Target, 3-hydroxyacyl-[acyl-carrier-protein] dehydratase from Mucilaginibacter: MLKDSLYTVNALKHADQQIEAMLVLHPGHAIFKGHYPTQPVLPGACMLQMIKEVLEQALDRQLQLIKAGQIKFLNMIDPEKNAEVGMLIKYIPEDNLLKVTATLTTADGAACKLQGMFQLN

Starting minibinder: EKYFKIIFKVLISVIKDLSPEVGKKVKKLLKKAKNKKSYRKALKEVIKILKKSGLKALIKSLDFVDYFLD

Backbone model:
């Protein structure tokens, strides 16, 4: 949905049930044109969708976020100031479920933290 | 106007994953909206639905969508 449109995956390392990715946001994307107040901001819903999409790419599987145990939106991401977003995903597989923790980080610190469950489809 | 379409697609997708029934309800509300006033009204109803449905954590993911309408 958003991959290769809002952002690109510049680097992805997947080992030991851990995914480290570097994402580059596209500040010219239409989603940023209605920004607040005079600067663009990456919406929190987009951060959740990005986590899903990177995890799907790394596992080469379609997923569904079936439980969001904890979601923290810690800092705004301005794609003109911080176009590079680091993503760290750790997961524990249990049958067709994944227990996931994910963090999005910029040069300004952690922006989003998710603890949840994904289902393999 | 294209901006609303994209953000609402993302929001609906996230909500549908967690609760297909809530996602259908939210999609119906957002689909009726045609202008900034009706989008803002629809978002307020979405917030009420999320609170009632135990999806309160997602309300913060709506931060900045309201500003997108201004």
């Amino acid at each position: 949905m958003l991959k290769d449109s809002l952002y690109t995956v510049n680097a992805l390392k997947h080992a030991d049930q851990q995914i480290e990715a570097m994402l580059v946001l596209h500040p010219g994307h239409a989603i940023f044109k209605g920004h607040y107040p005079t600067q663009p901001v990456l919406p929190g819903a987009c951060m959740l969708q990005m986590i899903k999409e990177v995890l799907e790419q790394a596992l080469d599987r379609q997923l569904q976020l079936i439980k969001a145990g904890q979601i923290k939106f810690l800092n705004m991401i301005d794609p003109e100031k911080n176009a590079e977003v680091g993503m760290l995903i750790k997961y524990i597989p249990e049958d067709n479920l994944l227990k996931v923790t994910a963090t999005l980080t910029t040069a300004d610190g952690a922006a989003c933290k998710l603890q949840g469950m994904f289902q393999l489809n | 106007e294209k901006y609303f379409k994209i953000i609402f697609k993302v929001l609906i997708s996230v909500i549908k994953d967690l609760s297909p029934e809530v996602g259908k309800k939210v999609k119906k509300l957002l689909k009726k909206a045609k202008n900034k006033k009706s989008y803002r009204k629809a978002l307020k109803e979405v917030i009420k639905i999320l609170k009632k449905s135990g999806l309160k954590a997602l309300i913060k993911s709506l931060d900045f969508v309201d500003y997108f309408l201004d």

All structures and binding effects described here were predicted computationally, not measured in a laboratory.

## Round 1

V10T+S13T+Y67T+F68S ranked lower than the starting design in the prediction. The variant could not be placed reliably on the target. In the binder's first helix, Val10 had rested against target Met1, Leu2, Ala45, Cys46 and Gln49, while its loop residues Tyr67 and Phe68 had covered target Tyr36, Ile31 and Gly34. Making these positions polar may have weakened that packing.

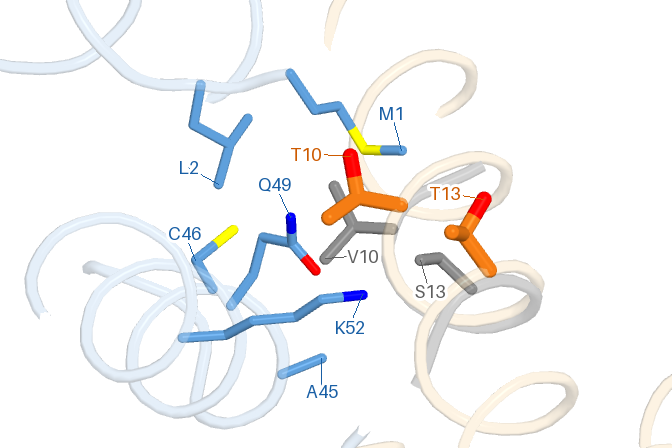
V10T and S13T near target Met1, Leu2 and Ala45, overlaid on the earlier pose, with old side chains gray, new ones orange and target residues blue. Each close-up shows one of several predicted models, with close polar atoms joined by dashes; the discussion ignores those that don't recur across predictions.

## Round 2

Y3L+L58F+K60L+Y67F came out far behind the starting design in the prediction. Binder Tyr3, Lys60 and Tyr67 had met target Lys33, Phe73 and Tyr36, respectively. The new residues were more hydrophobic, but without a dependable pose the loss could not be traced to any one of them.

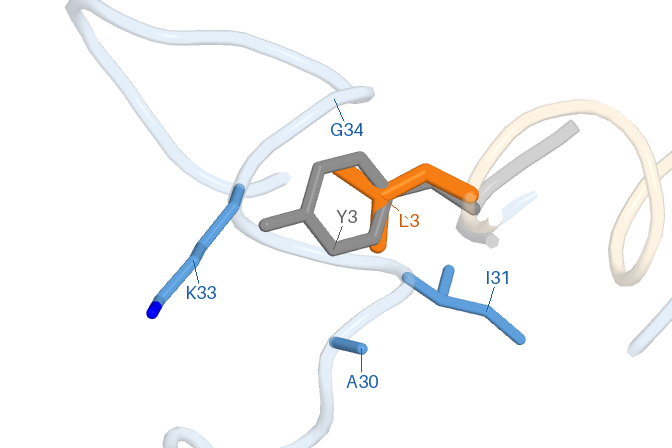
Y3L beside target Ala30, Ile31, Lys33 and Gly34.

## Round 3

S61V alone was predicted to be harmful. Ser61, in the binder's fourth helix, had lain against target Gly44, Ala45 and Phe73. Valine would seem suited to this nonpolar patch, yet the variant's placement was uncertain, and the contacts offered no explanation.

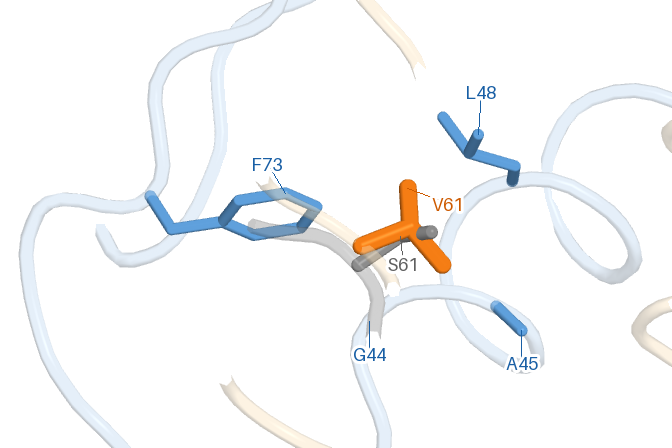
S61V beside target Gly44, Ala45, Leu48 and Phe73.

## Round 4

Y3H+I7T+A57Q+L58M improved predicted binding and became the incumbent. Binder His3 kept the contact with target Lys33 and added Gly34, while position 7 shifted from target Ile31 to Pro43. In the fourth helix, Gln57 stayed on target Ile71, and flexible Met58 settled against target Leu48, which leucine had only grazed. Binder Lys60 also gained a hydrogen bond to the target's Ile71 backbone. No single substitution could be credited.

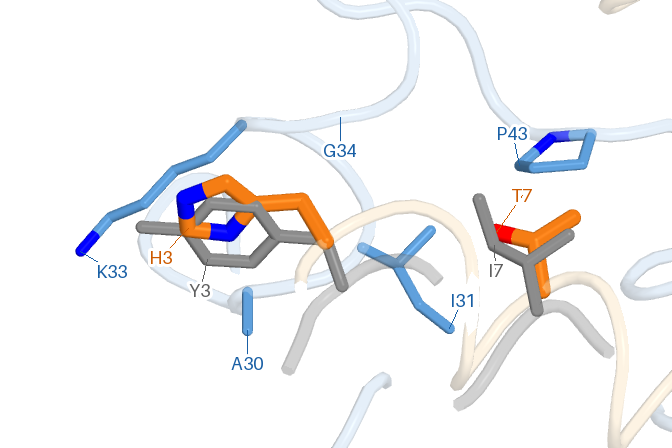
Y3H and I7T with target Ile31, Lys33, Gly34 and Pro43.

## Round 5

V14L+S61V+Y67P came out ahead in the prediction and was carried forward. In the binder's first helix, the longer Leu14 reached target Ala45 as well as Leu48. Binder Val61 spread from target Phe73 onto Gly44, Ala45 and Leu48, and binder Pro67 stayed on target Tyr36. Leucine and valine may have filled the nonpolar patch together. Given round 3, the effect of S61V apparently depended on its surroundings, or was outweighed here.

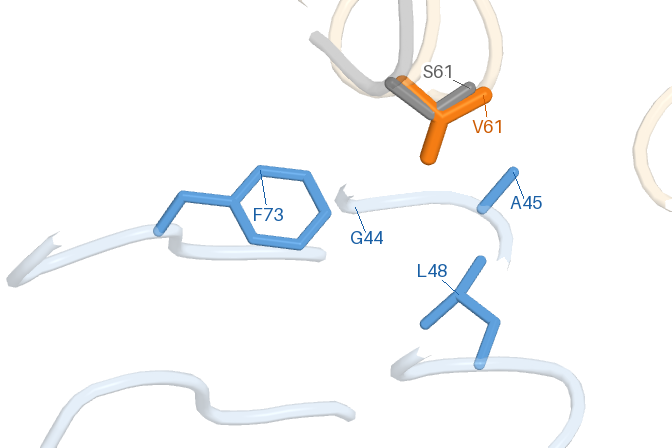
S61V among target Gly44, Ala45, Leu48 and Phe73.

## Round 6

For T7Y+D17H+L18V+K60T, predicted binding was sharply reduced. No trustworthy pose emerged. In the incumbent, Asp17 of the first helix formed a salt bridge with target Lys52 and hydrogen bonds with target Gln64 and Leu65, and neighboring Leu18 lay along the same strand. Binder Thr7 and Lys60 had hydrogen-bonded to target His35 and Ile71, so several polar links were disturbed at once.

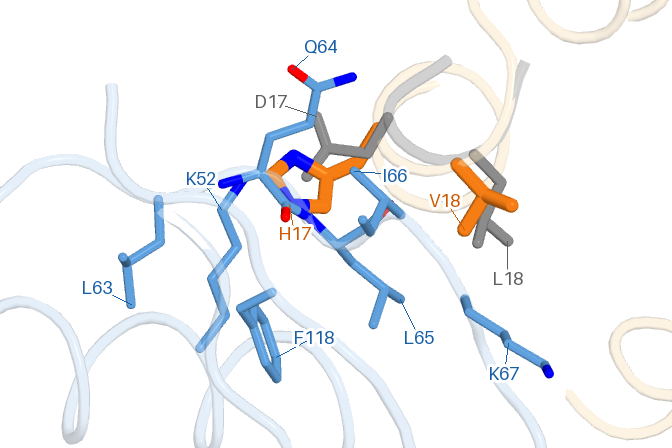
D17H and L18V, overlaid on the earlier pose, near target Lys52, Gln64, Leu65 and Ile66.

## Round 7

V61P ranked lower for predicted binding. Binder Pro61 retained target Ala45, Leu48 and Phe73 but lost Gly44, and the hydrogen bond from binder Thr7 to target His35 disappeared. Proline lacks a backbone amide hydrogen and may have distorted the fourth helix.

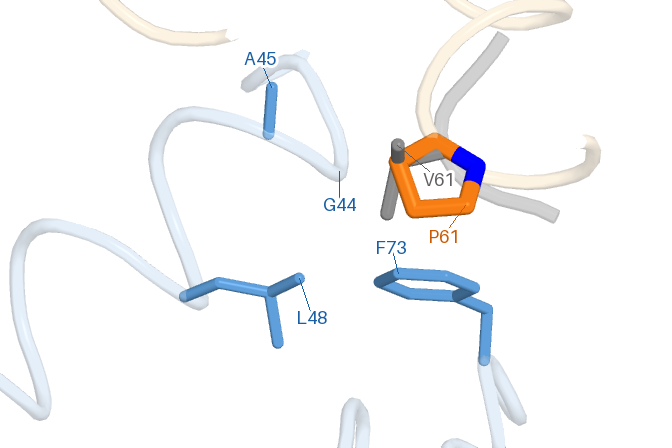
V61P with target Gly44, Ala45, Leu48 and Phe73.

## Round 8

D17H on its own was predicted to be severely damaging. The binder no longer had a well-defined position on the target. Histidine lacks the negative charge that paired aspartate with target Lys52, and its ring may fit poorly against the target's Leu65 backbone. This substitution could have accounted for the result of round 6.

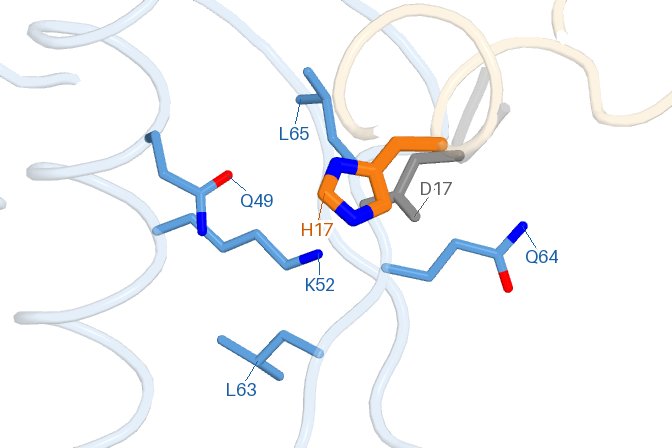
D17H, overlaid on the earlier pose, near target Lys52, Gln64 and Leu65.

## Round 9

V65S was predicted to be advantageous and joined the incumbent. Val65, in the binder's fourth helix, had only brushed target Tyr36, whereas serine hydrogen-bonded to the backbone of target Gly44 and Ala45. Binder Phe64 also gained a backbone hydrogen bond with target Gly44. The hydroxyl probably satisfied polar groups at the start of this target helix, which valine's side chain could not do.

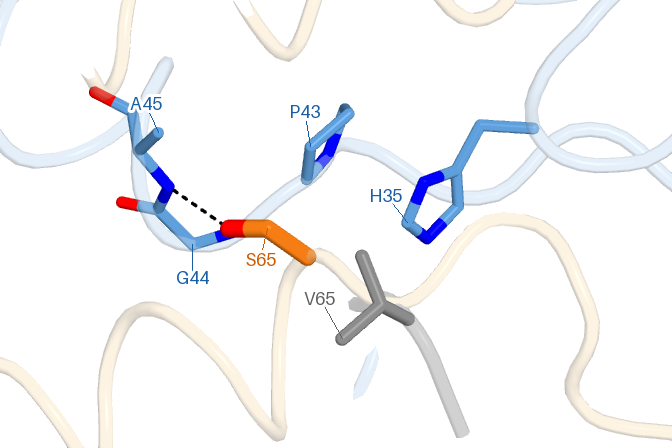
V65S near target His35, Pro43, Gly44 and Ala45, with the old binder overlaid on the new pose.

## Round 10

I6T+L14Q+F68H came out behind in the prediction. Binder Thr6 kept target Ile31 but lost Ala30, and binder His68 made no lasting contact. Binder Gln14 remained on target Ala45 and Leu48 and added a hydrogen bond to the Ala45 backbone, but binder Asp17 lost its salt bridge to target Lys52. A polar amide may have been ill-suited to leucine's nonpolar site, although L14Q was not tested alone.

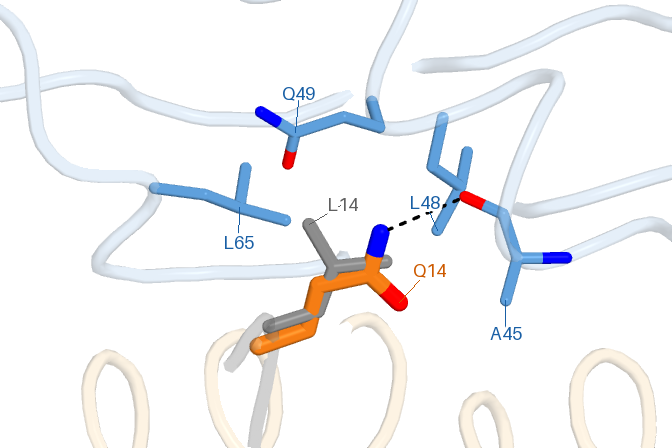
L14Q with target Ala45, Leu48, Gln49 and Leu65.

## Round 11

With V61F, predicted binding was reduced. The ring kept valine's contacts with target Ala45, Ile71 and Phe73 and extended to Gly44, Leu48 and Leu114. However, binder Leu18 and Gln57 lost their hydrogen bonds to the backbone of target Leu65 and Ile71. The extra bulk may have pushed the binder away from these strands.

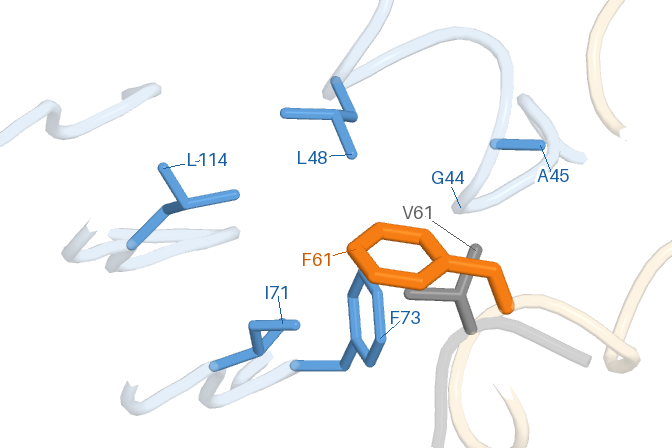
V61F among target Ala45, Leu48, Ile71, Phe73 and Leu114.

## Round 12

L18V left predicted binding essentially unchanged, and the incumbent kept leucine. Binder Val18 gave up target Lys67 but preserved the packing against Leu65 and Ile66 and the backbone hydrogen bond to Leu65. Leucine's longer reach therefore seemed dispensable.

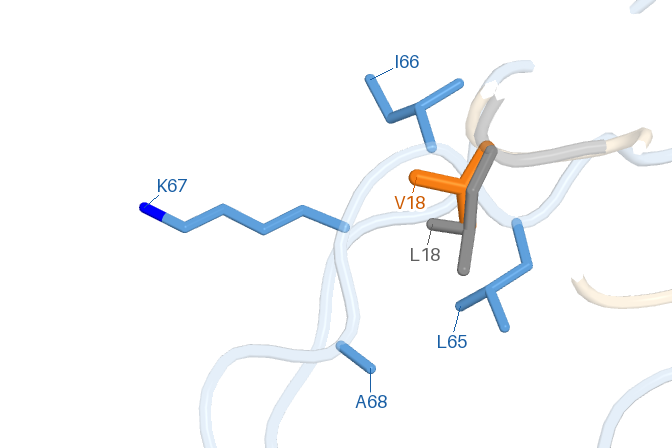
L18V beside target Leu65, Ile66, Lys67 and Ala68.

## Round 13

D17S+L18V+M58K+S65P ranked far lower in the prediction. Its binding mode was unresolved. The substitutions removed the charge facing target Lys52 and the hydroxyl facing target Gly44 and Ala45, and introduced a charge where binder Met58 had skimmed target Leu48 and Ile71. Since L18V alone was tolerated, the others were likelier causes.

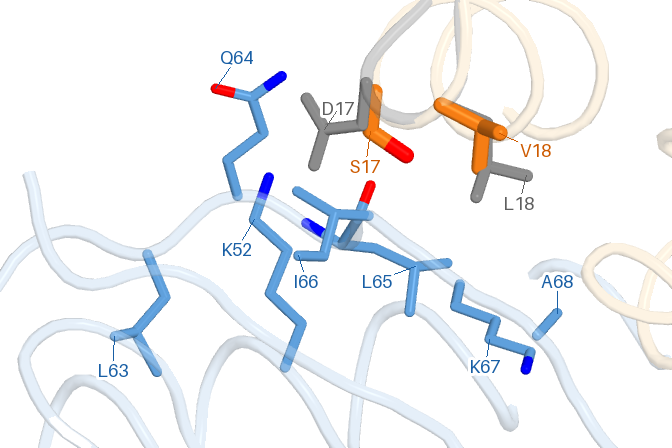
D17S and L18V, overlaid on the earlier pose, near target Lys52, Gln64, Leu65 and Ile66.

## Round 14

F4N+L11Q+Q57R+D66E was predicted to be harmful. Binder Gln57 had lain along target Ala68, Gly69 and Ile71, hydrogen-bonding to the Ile71 backbone; arginine touched and bonded to Gly69 only. Binder Gln11 stayed on target Ala45, position 4 remained peripheral, and binder Glu66 lost the link to target Tyr36. A looser hold on the target's Ile71 strand may have contributed.

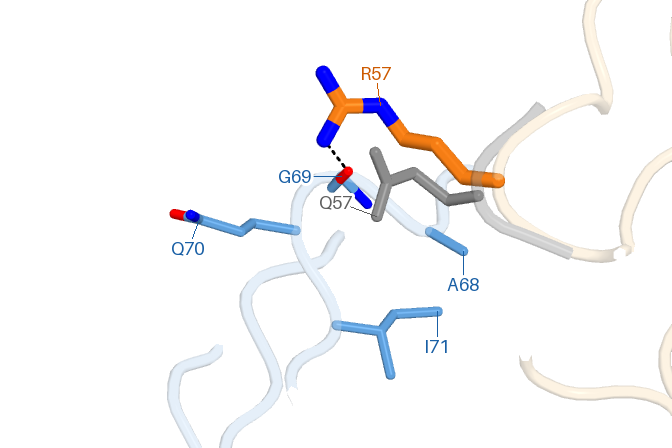
Q57R with target Ala68, Gly69, Gln70 and Ile71.

## Round 15

D66E alone was predicted to be harmless, but brought no clear gain and was not kept. This binder loop residue still hydrogen-bonded to target Tyr36 and added His35. Both bonds used the binder's backbone, which may explain why side-chain length mattered little. The loss in round 14 thus probably involved the other substitutions.

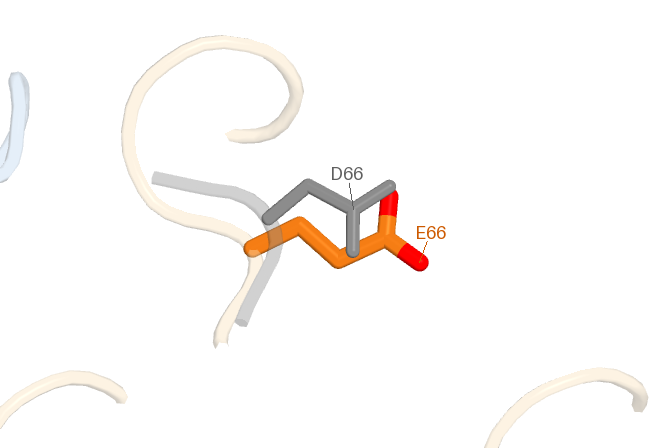
D66E, with no target residue near enough to be drawn.

## Round 16

S65T ranked higher for predicted binding and became the incumbent. Binder Thr65 kept the hydrogen bond to the target's Ala45 backbone, gave up that to Gly44, and gained packing on Ala45 and a bond from its own backbone to target His35. Threonine has roughly valine's shape but carries a hydroxyl, so the site appeared to favor a hydroxyl, with the methyl group adding a closer fit.

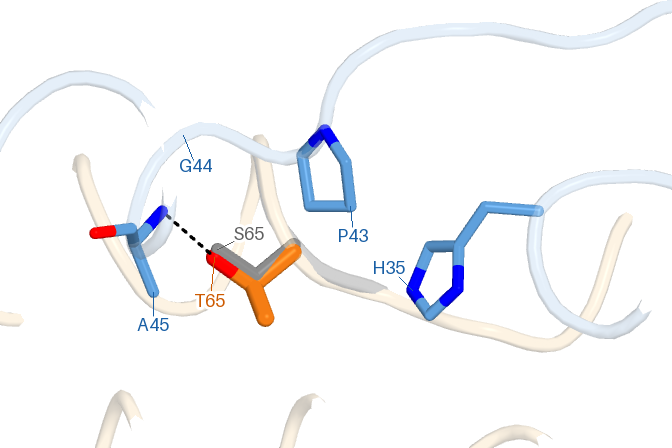
S65T with target His35, Pro43, Gly44 and Ala45.

## Round 17

I6M+D17E+D66N+P67H was predicted to be strongly damaging. Binder Glu17 preserved aspartate's contacts, including the salt bridge to target Lys52, and binder Met6 and His67 reached target Ala30 and Met76. However, binder Asn66 let go of target Tyr36, and binder Leu18 and Phe64 lost their backbone bonds to target Leu65 and Gly44. The longer glutamate or the altered loop may have shifted the binder, but the contacts did not clearly explain so large a drop.

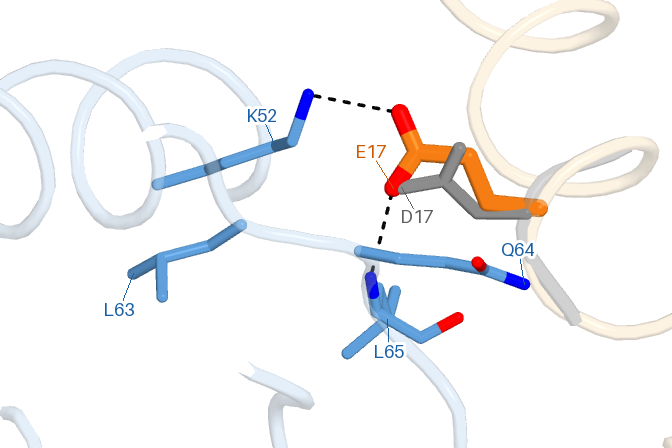
D17E with target Lys52, Leu63, Gln64 and Leu65.

## Final design

The best design came from round 16 and carried Y3H+I7T+V14L+A57Q+L58M+S61V+V65T+Y67P. It ranked far higher than the start for predicted binding, with a confidently modelled interface.

Final sequence: EKHFKITFKVLISLIKDLSPEVGKKVKKLLKKAKNKKSYRKALKEVIKILKKSGLKQMIKVLDFTDPFLD

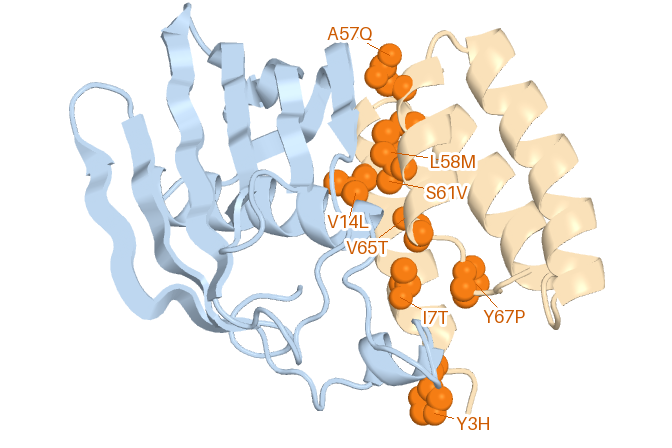
The final complex, with the target pale blue, the binder pale orange and side chains that differ from the start as orange spheres.

## What the predictions favored

The predictions favored nonpolar packing flanked by polar anchors, supplied mainly by the binder's first and fourth helices. The clearest preferences were aspartate at binder position 17, opposite target Lys52 and Leu65, and a small hydroxyl side chain at 65, preferably threonine, against target Ala45.

Binder Val10, Leu11, Leu14 and Val61 covered target Ala45 and its surroundings, while binder Phe64 met target Phe73 and Met76. Binder Gln57 and Lys60 bonded to the target's Ile71 backbone, and binder Thr7 lay on target His35 and Pro43. These roles were inferred mostly from contacts and combined substitutions. Binder position 18 accepted leucine or valine, and 66 either acidic residue.

The predictions argued against histidine at binder position 17, proline or a bulky ring at 61 and, less certainly, polar residues at 10, 11 and 14. Added contacts did not ensure better predicted binding when hydrogen bonds to the target's backbone were lost elsewhere.